# Reshaping a minibinder against a GspG domain protein

The target is the type II secretion system protein GspG C-terminal domain-containing protein from Candidatus Sungbacteria.

Target sequence: MLVTGIASVFSLSLQAIANVSVSKNKLVAINLAQEGIELVRQIRDTNEIKGIAWDTGFFPAGCGVGNETDASGLTIPNLTPYSPGRYIKYPDDKGLYSYDSGSDTIFKRQIIVEKPACGGSWPRGDVDNDNEVHIVSTVFWNEKSVAKSVKLEEVLYNWK

Starting binder sequence: SKFDLNIRVEPKPNGDRVITITLTLPASDVKLVKRMEKMLRSTAKAVNEKDDEDDRIDVDVKKGKDEVTFKAKMKSPKSALLVIRNILEVSD

Structure prediction before any mutation:
């Protein structure tokens, strides 16, 4: 009864995939992209707890413009403009990926939040501009000077 | 080789979600493209033979001049994770 988004369901199964002999970079990239979607969900959930507009802080550089997160250590991070993008660090004091502490990884992450009014590729024709956003979380890295990326896309609802 | 993986969750009006996994590889990587196509079609065939509509995987392959695009569509998160696992194994 807890499956509300592909990113949440993938976290258990992606860990199971790590038991096979696969590229660690691609698996880490998928997990980081998944985290990007969950961070936007956490911002929404925090907004609801605070009693402010559910999408507060989704568009710091404008609708559909790329973001990353600030360095926030122990709190829900804010979205901040992606330009030129910082390398994610690992590990922080909790053993997690962040911008706070640890060594630079090879990964950069761009998070785009958009509404129907600001364009973008929308899967349905009946979208509700007031109550849904499209999240695109992309992780970039290079291997031997070859660019690679993983992108996860999901729709987030005001009420879910 | 260039590696672009996109996983998209599309809501439908009836409350269902459709998952689209799109993998783009350079057409010049002929061996990888062939192995990937064979794997994706085999995976879909094995799942679809069980005749569970909720688990069905639809595969489409578009071969362009410079790139080959593999698309797999399904409703089941279980099917999506299987496809992703198999993509990662073949791409390694």
């Amino acid at each position: 009864m807890l499956v509300t988004g592909i990113a949440s369901v993938f976290s258990l199964s992606l860990q199971a995939i790590a038991n096979v002999s696969v590229s660690k970079n691609k698996l880490v990239a998928i997990n980081l992209a998944q985290e990007g979607i969950e961070l936007v969900r956490q911002i929404r959930d925090t907004n609801e707890i605070k009693g402010i507009a559910w999408d507060t802080g989704f568009f710091p550089a404008g609708c559909g413009v790329g973001n990353e997160t600030d360095a926030s250590g122990l709190t829900i991070p804010n979205l901040t403009p992606y330009s030129p993008g910082r390398y994610i660090k690992y590990p922080d004091d909790k053993g997690l990926y962040s911008y706070d502490s640890g060594s630079d990884t090879i990964f950069k992450r761009q998070i785009i939040v958009e509404k129907p009014a600001c364009g973008g590729s929308w899967p349905r024709g009946d979208v509700d501009n007031d109550n849904e956003v499209h999240i695109v979380s992309t992780v970039f890295w290079n291997e031997k000077s070859v660019a690679k990326s993983v992108k996860l896309e999901e729709v987030l609802y005001n009420w879910k | 080789s260039k590696f672009d993986l996109n996983i998209r969750v599309e809501p439908k009006p009836n409350g269902d979600r459709v998952i689209t996994i799109t993998l783009t590889l350079p057409a010049s990587d002929v061996k990888l493209v062939k192995r990937m196509e064979k794997m994706l079609r085999s995976t879909a065939k094995a799942v679809n033979e069980k005749d569970d509509e909720d688990d069905r995987i639809d595969v489409d392959v578009k071969k362009g001049k410079d790139e080959v695009t593999f698309k797999a569509k399904m409703k089941s998160p279980k099917s999506a994770l299987l496809v992703i696992r198999n993509i990662l194994e073949v791409s390694d």

All structures and outcomes here are computed, so each verdict describes the quality of a predicted interface that no experiment has tested.

## The first strand and the second helix

What do the binder mutations Phe3→Tyr and Leu88→His do together?

The variant is far inferior by the score to the starting design, which remains the running best. Originally, Phe3 on the binder's first strand rests against target Lys26 and Lys148, while Leu88 on its second helix meets target Val22, Lys26 and Ile30. The variant cannot be placed reliably on the target. A polar histidine may suit that largely hydrophobic patch poorly, but this pair alone cannot separate the mutations.

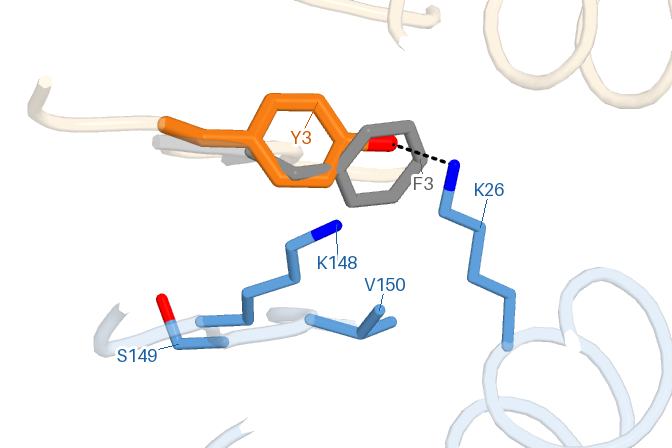
Binder Phe3→Tyr, with the old side chain in gray, the new one in orange, and target Lys26, Lys148, Ser149 and Val150 in blue. Dashes in these pictures mark polar contacts in a single prediction; some don't hold up in repeat predictions, and the text doesn't count them.

How does Val9→Arg, farther along the binder's first strand, fare?

It is about level by the score and is not kept. Both residues form a backbone hydrogen bond with target Glu153. Valine touches target Ile6, whereas arginine lies against target Phe10 and forms a salt bridge with Glu154. Among other shifts, binder Ile84 leaves target Phe10 and binder Arg17 loses its hydrogen bond to target Thr4, so gains and losses may cancel.

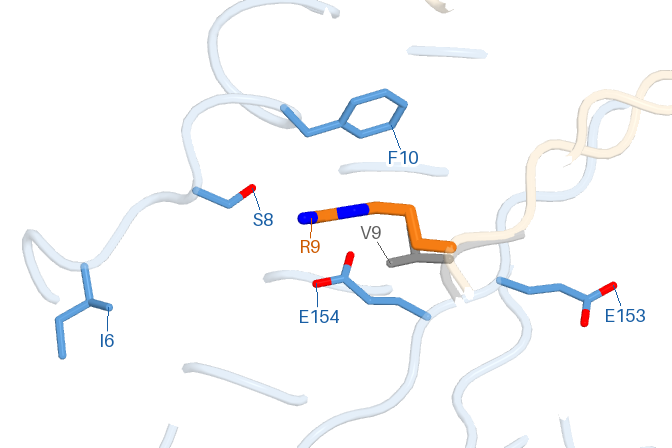
Binder Val9→Arg among target Ile6, Phe10, Glu153 and Glu154.

What follows from Arg85→Lys in the binder's second helix?

The score is essentially unchanged, and the starting design stays. Lysine leans on target Ile17 just as arginine does, although the bond from binder Arg17 to target Thr4 is lost. Both side chains carry their charge on a long hydrocarbon stem, which is probably what the isoleucine favors.

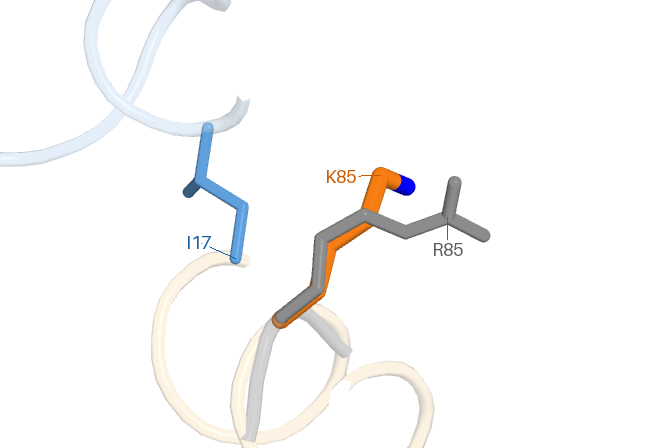
Binder Arg85→Lys beside target Ile17.

And Arg85→Ala at the same binder position?

This variant is inferior by the score and is dropped. Alanine only grazes target Ile17, where arginine makes full contact. Together with the lysine result, this suggests that position 85 needs enough length to reach the target's helix.

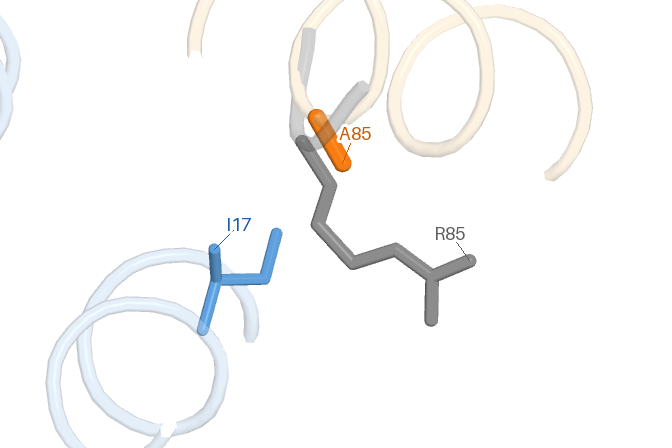
Binder Arg85→Ala beside target Ile17.

What happens when the binder takes Ser1→Leu and Ile7→Trp?

By the score it is far inferior, so neither mutation stays. In the running best, the terminal Ser1 has a backbone hydrogen bond to target Lys148. Ile7 sits against target Phe10 and Leu152 while its backbone pairs with Lys151 and Glu153. No dependable complex emerges for the variant. Tryptophan could be too bulky to let the strands lie together, though a cost from position 1 cannot be excluded.

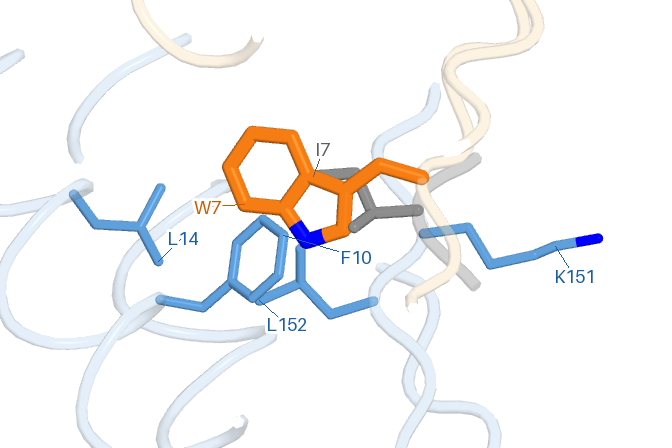
Binder Ile7→Trp near target Phe10, Leu14, Lys151 and Leu152.

How does the binder respond to Phe3→Leu?

Leucine is inferior by the score and is not adopted. It keeps phenylalanine's contacts with target Lys26 and Lys148 and the backbone bond to Ser149, so the local contacts do not explain the result. Elsewhere, binder Asp92 gains a salt bridge to target Lys26, but binder Asp4, Arg17 and Ile84 lose their respective links to target Ser149, Thr4 and Phe10, which may account for the decline.

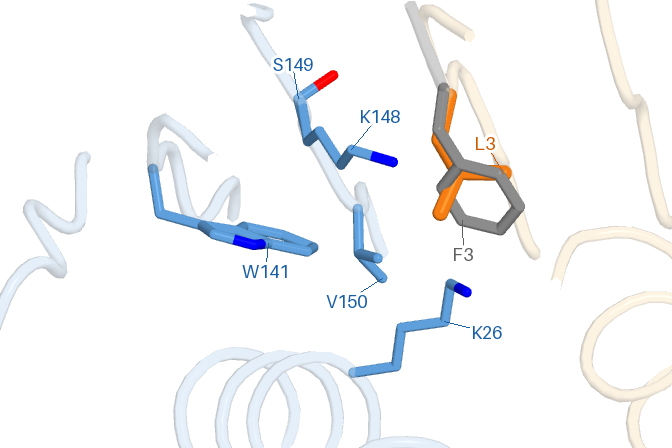
Binder Phe3→Leu with target Lys26, Trp141, Lys148 and Ser149.

What about Ile7→Leu combined with Val9→Arg in the binder's first strand?

The pair is far inferior by the score and is discarded. Its placement is too uncertain to show what becomes of the contacts from binder Ile7 to target Phe10 and Leu152, or from binder Val9 to target Ile6. Since Val9→Arg alone is neutral, suspicion falls on Ile7→Leu, by itself or in combination. Leucine matches isoleucine in size but branches differently, so the site may be sensitive to shape.

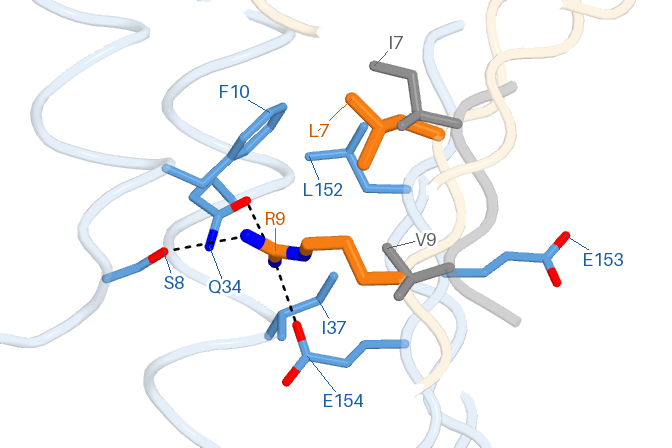
Binder Ile7→Leu and Val9→Arg amid target Phe10, Leu152, Glu153 and Glu154.

## The amino-terminal end of the strand pairing

What comes of the binder mutations Lys2→Glu and Phe3→Tyr?

This variant is superior by the score and becomes the running best. Position 2, in a loop, only brushes target Val146 and Ala147 with either side chain. Binder Tyr3 keeps the contacts with target Lys26, Lys148 and Ser149 and adds a backbone hydrogen bond to Ala147. Binder Leu5 also settles against target Val150, and binder Ser91 against target Lys26.

The longer strand pairing plausibly helps, although neither mutation is isolated here. Because tyrosine is tolerated, Leu88→His becomes the likelier cause of the first variant's steep fall.

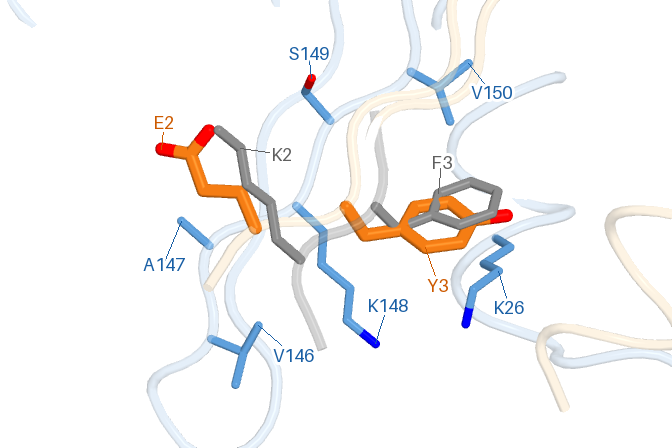
Binder Lys2→Glu and Phe3→Tyr alongside target Lys26 and Val146 through Val150.

Where does Leu5→Val leave the binder?

It ends up far inferior by the score to the new running best, so leucine stays. Binder Leu5 lies in the middle of the paired strand, bonding through its backbone to target Ser149 and Lys151 and touching Val150. The valine variant yields no trustworthy arrangement. The shorter side chain may leave a gap, either at the interface or within the binder's own fold.

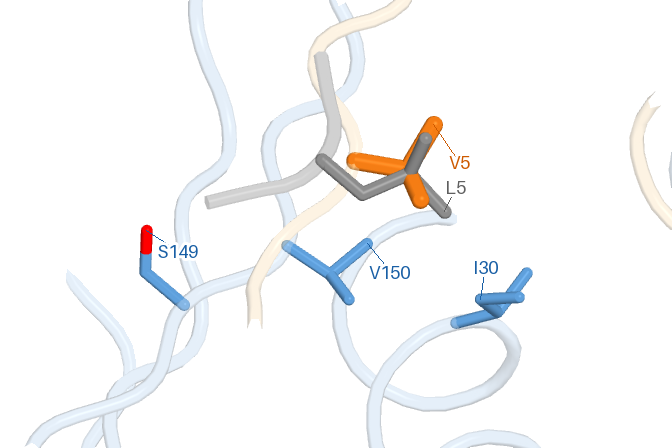
Binder Leu5→Val, laid onto the earlier design's pose, near target Ile30, Ser149 and Val150.

How do Leu5→Trp and Asp92→Ser affect the binder?

Together they are far inferior by the score, and both are set aside. Before the change, binder Leu5 meets target Val150, and the terminal Asp92 rests on target Val22 and Ser23, with a hydrogen bond to the latter's backbone. Afterward the complex is too uncertain to read. Tryptophan may crowd the strand pairing, but the loss of aspartate could also contribute.

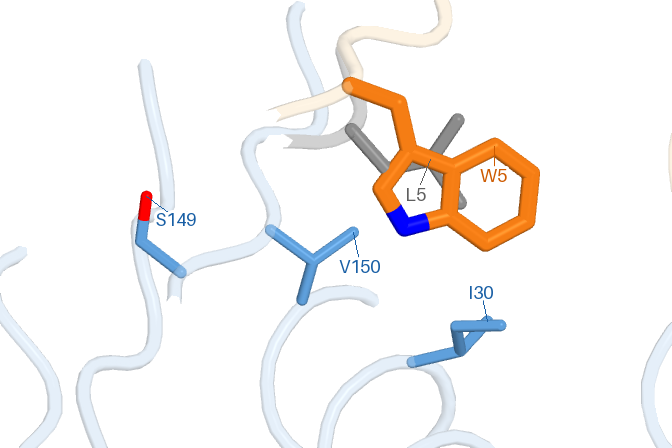
Binder Leu5→Trp near target Ile30, Ser149 and Val150.

What is the effect of Tyr3→Glu in the binder?

Glutamate is superior by the score and is carried forward. Where tyrosine lies against target Lys26 and Lys148, glutamate forms salt bridges with both. It also touches target Val146 and preserves the backbone bonds to Ala147 and Ser149. As the only mutation, it earns the credit: a negative charge appears to suit these lysines better than an aromatic ring does.

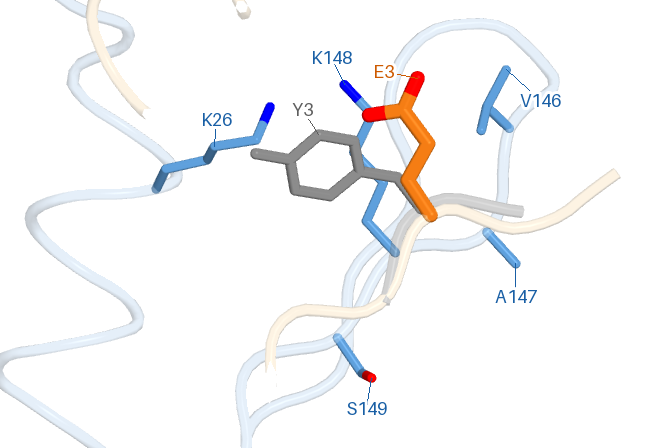
Binder Tyr3→Glu with target Lys26, Val146, Ala147, Lys148 and Ser149.

## Around the target's amino-terminal helix

What do Arg17→Gln, in the binder's second strand, and Glu89→Lys, in its second helix, bring?

The result is superior by the score, and both join the running best. Binder Arg17 only skims target Gly5 and Ile6, whereas glutamine hydrogen-bonds to target Ser8 and the backbone of Gly5. Binder Glu89 rests on target Val20 and Val22, which lysine scarcely reaches.

Nearby, binder Val9 gains contact with target Gly5, and binder Pro77 moves from target Val9 to Ser8 as binder Ala80 takes its place. Glutamine's new bonds are a plausible source of the gain, but neither mutation is tried alone.

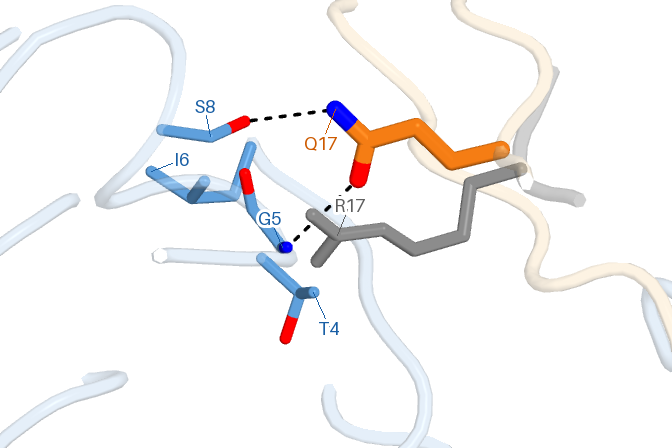
Binder Arg17→Gln beside target Thr4, Gly5, Ile6 and Ser8.

How does the binder do with Glu10→Leu and Ile19→Ala?

It is inferior by the score, and the running best holds. Position 10, on the first strand, touches target Pro123 either way. On the second strand, Ile19 meets target Val9, while alanine meets target Phe10 instead. Meanwhile binder Ile7, Arg8 and Val9 lose their respective contacts with target Phe10, Ser121 and Gly5. Removing bulk at position 19 may unsettle this cluster, though the two mutations' effects are not separated.

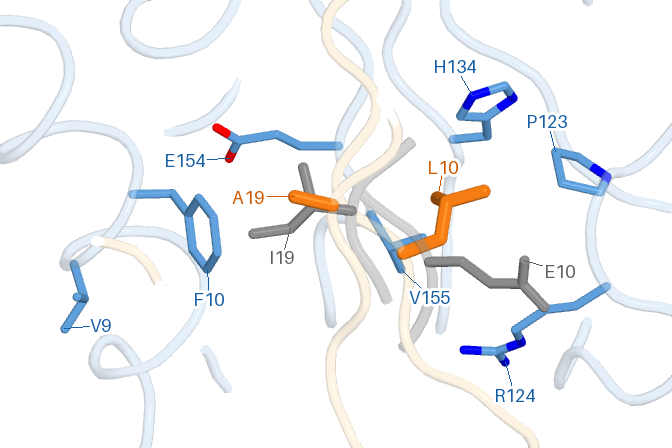
Binder Glu10→Leu and Ile19→Ala with target Val9, Phe10, Pro123 and Arg124.

## Along the target's pairing strand

What does Leu5→Ala do to the binder?

It makes the design far inferior by the score and is rejected. Leucine's contact with target Val150 and backbone bonds to Ser149 and Lys151 give way to a complex that cannot be modelled with confidence. Valine and alanine could both make those backbone bonds in principle, so their shared outcome suggests that leucine's side chain is needed to support the pairing.

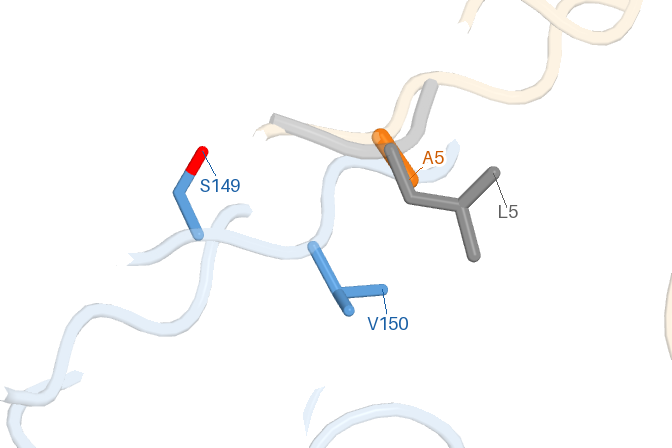
Binder Leu5→Ala, laid onto the earlier design's pose, next to target Ser149 and Val150.

How does Asn6→Asp, one step along the binder, compare?

The score puts it roughly even with the running best, and asparagine is retained. Both residues lie against target Lys151, but asparagine's hydrogen bond to target Glu153 is replaced by a close approach of two negative charges. Binder Arg8 also loses its bond to target Ser121. The contacts alone would suggest a penalty, which attraction to the lysine may offset.

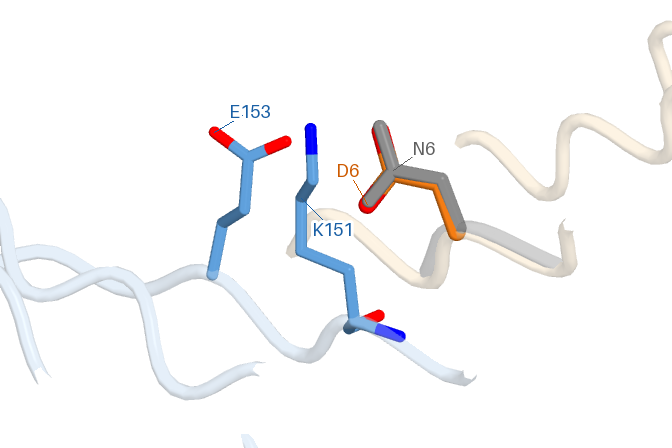
Binder Asn6→Asp with target Lys151 and Glu153.

What if Glu2→Lys restores the binder's original residue?

The two designs are comparable by the score, so glutamate remains. Binder Glu2 by now has a backbone hydrogen bond with target Ala147. Lysine makes only glancing contact there, but binder Ser1 takes over the bond. Elsewhere, binder Leu88 and Asp92 gain hydrogen bonds to target Ser23 and Ser21, respectively, and binder Arg8 loses its bond to target Ser121. Charge at position 2 seems to matter little, which hints that Phe3→Tyr supplies the earlier joint gain, although the surrounding sequence now differs.

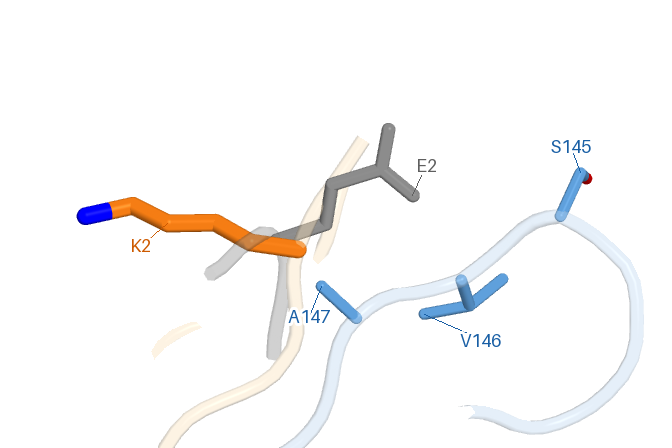
Binder Glu2→Lys near target Ser145, Val146 and Ala147.

## The whole interface

The overall best design carries Lys2→Glu, Phe3→Glu, Arg17→Gln and Glu89→Lys. It is far superior by the score to the starting design, and its interface is predicted with confidence.

Final binder sequence: SEEDLNIRVEPKPNGDQVITITLTLPASDVKLVKRMEKMLRSTAKAVNEKDDEDDRIDVDVKKGKDEVTFKAKMKSPKSALLVIRNILKVSD

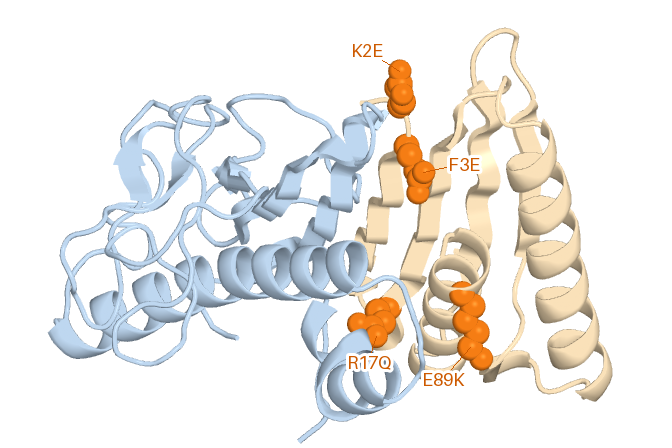
The final complex, with the target in pale blue, the binder in pale orange and the side chains that differ from the start as orange spheres.

What does this target want from a binder?

The predictions favor a binder strand whose backbone pairs with the target from Ala147 to Glu153. Along it they favor glutamate at position 3 to bridge target Lys26 and Lys148, leucine at 5 against target Val150, and isoleucine at 7 against target Ile6, Phe10 and Leu152. In the binder's second helix, they prefer a long side chain at 85, arginine or lysine, to alanine.

On the weaker evidence of paired mutations, they also favor a hydrogen-bonding glutamine at binder position 17 and sizeable hydrophobic residues at 19 and 88. Binder positions 2, 6 and 9 tolerate the charge changes tried.

For predicted binding, the clearest things to avoid are shortening binder Leu5, placing leucine at 3 and trimming 85 to alanine. Tryptophan at 5 or 7, leucine at 7 and histidine at 88 also look risky, though each appears only alongside another mutation.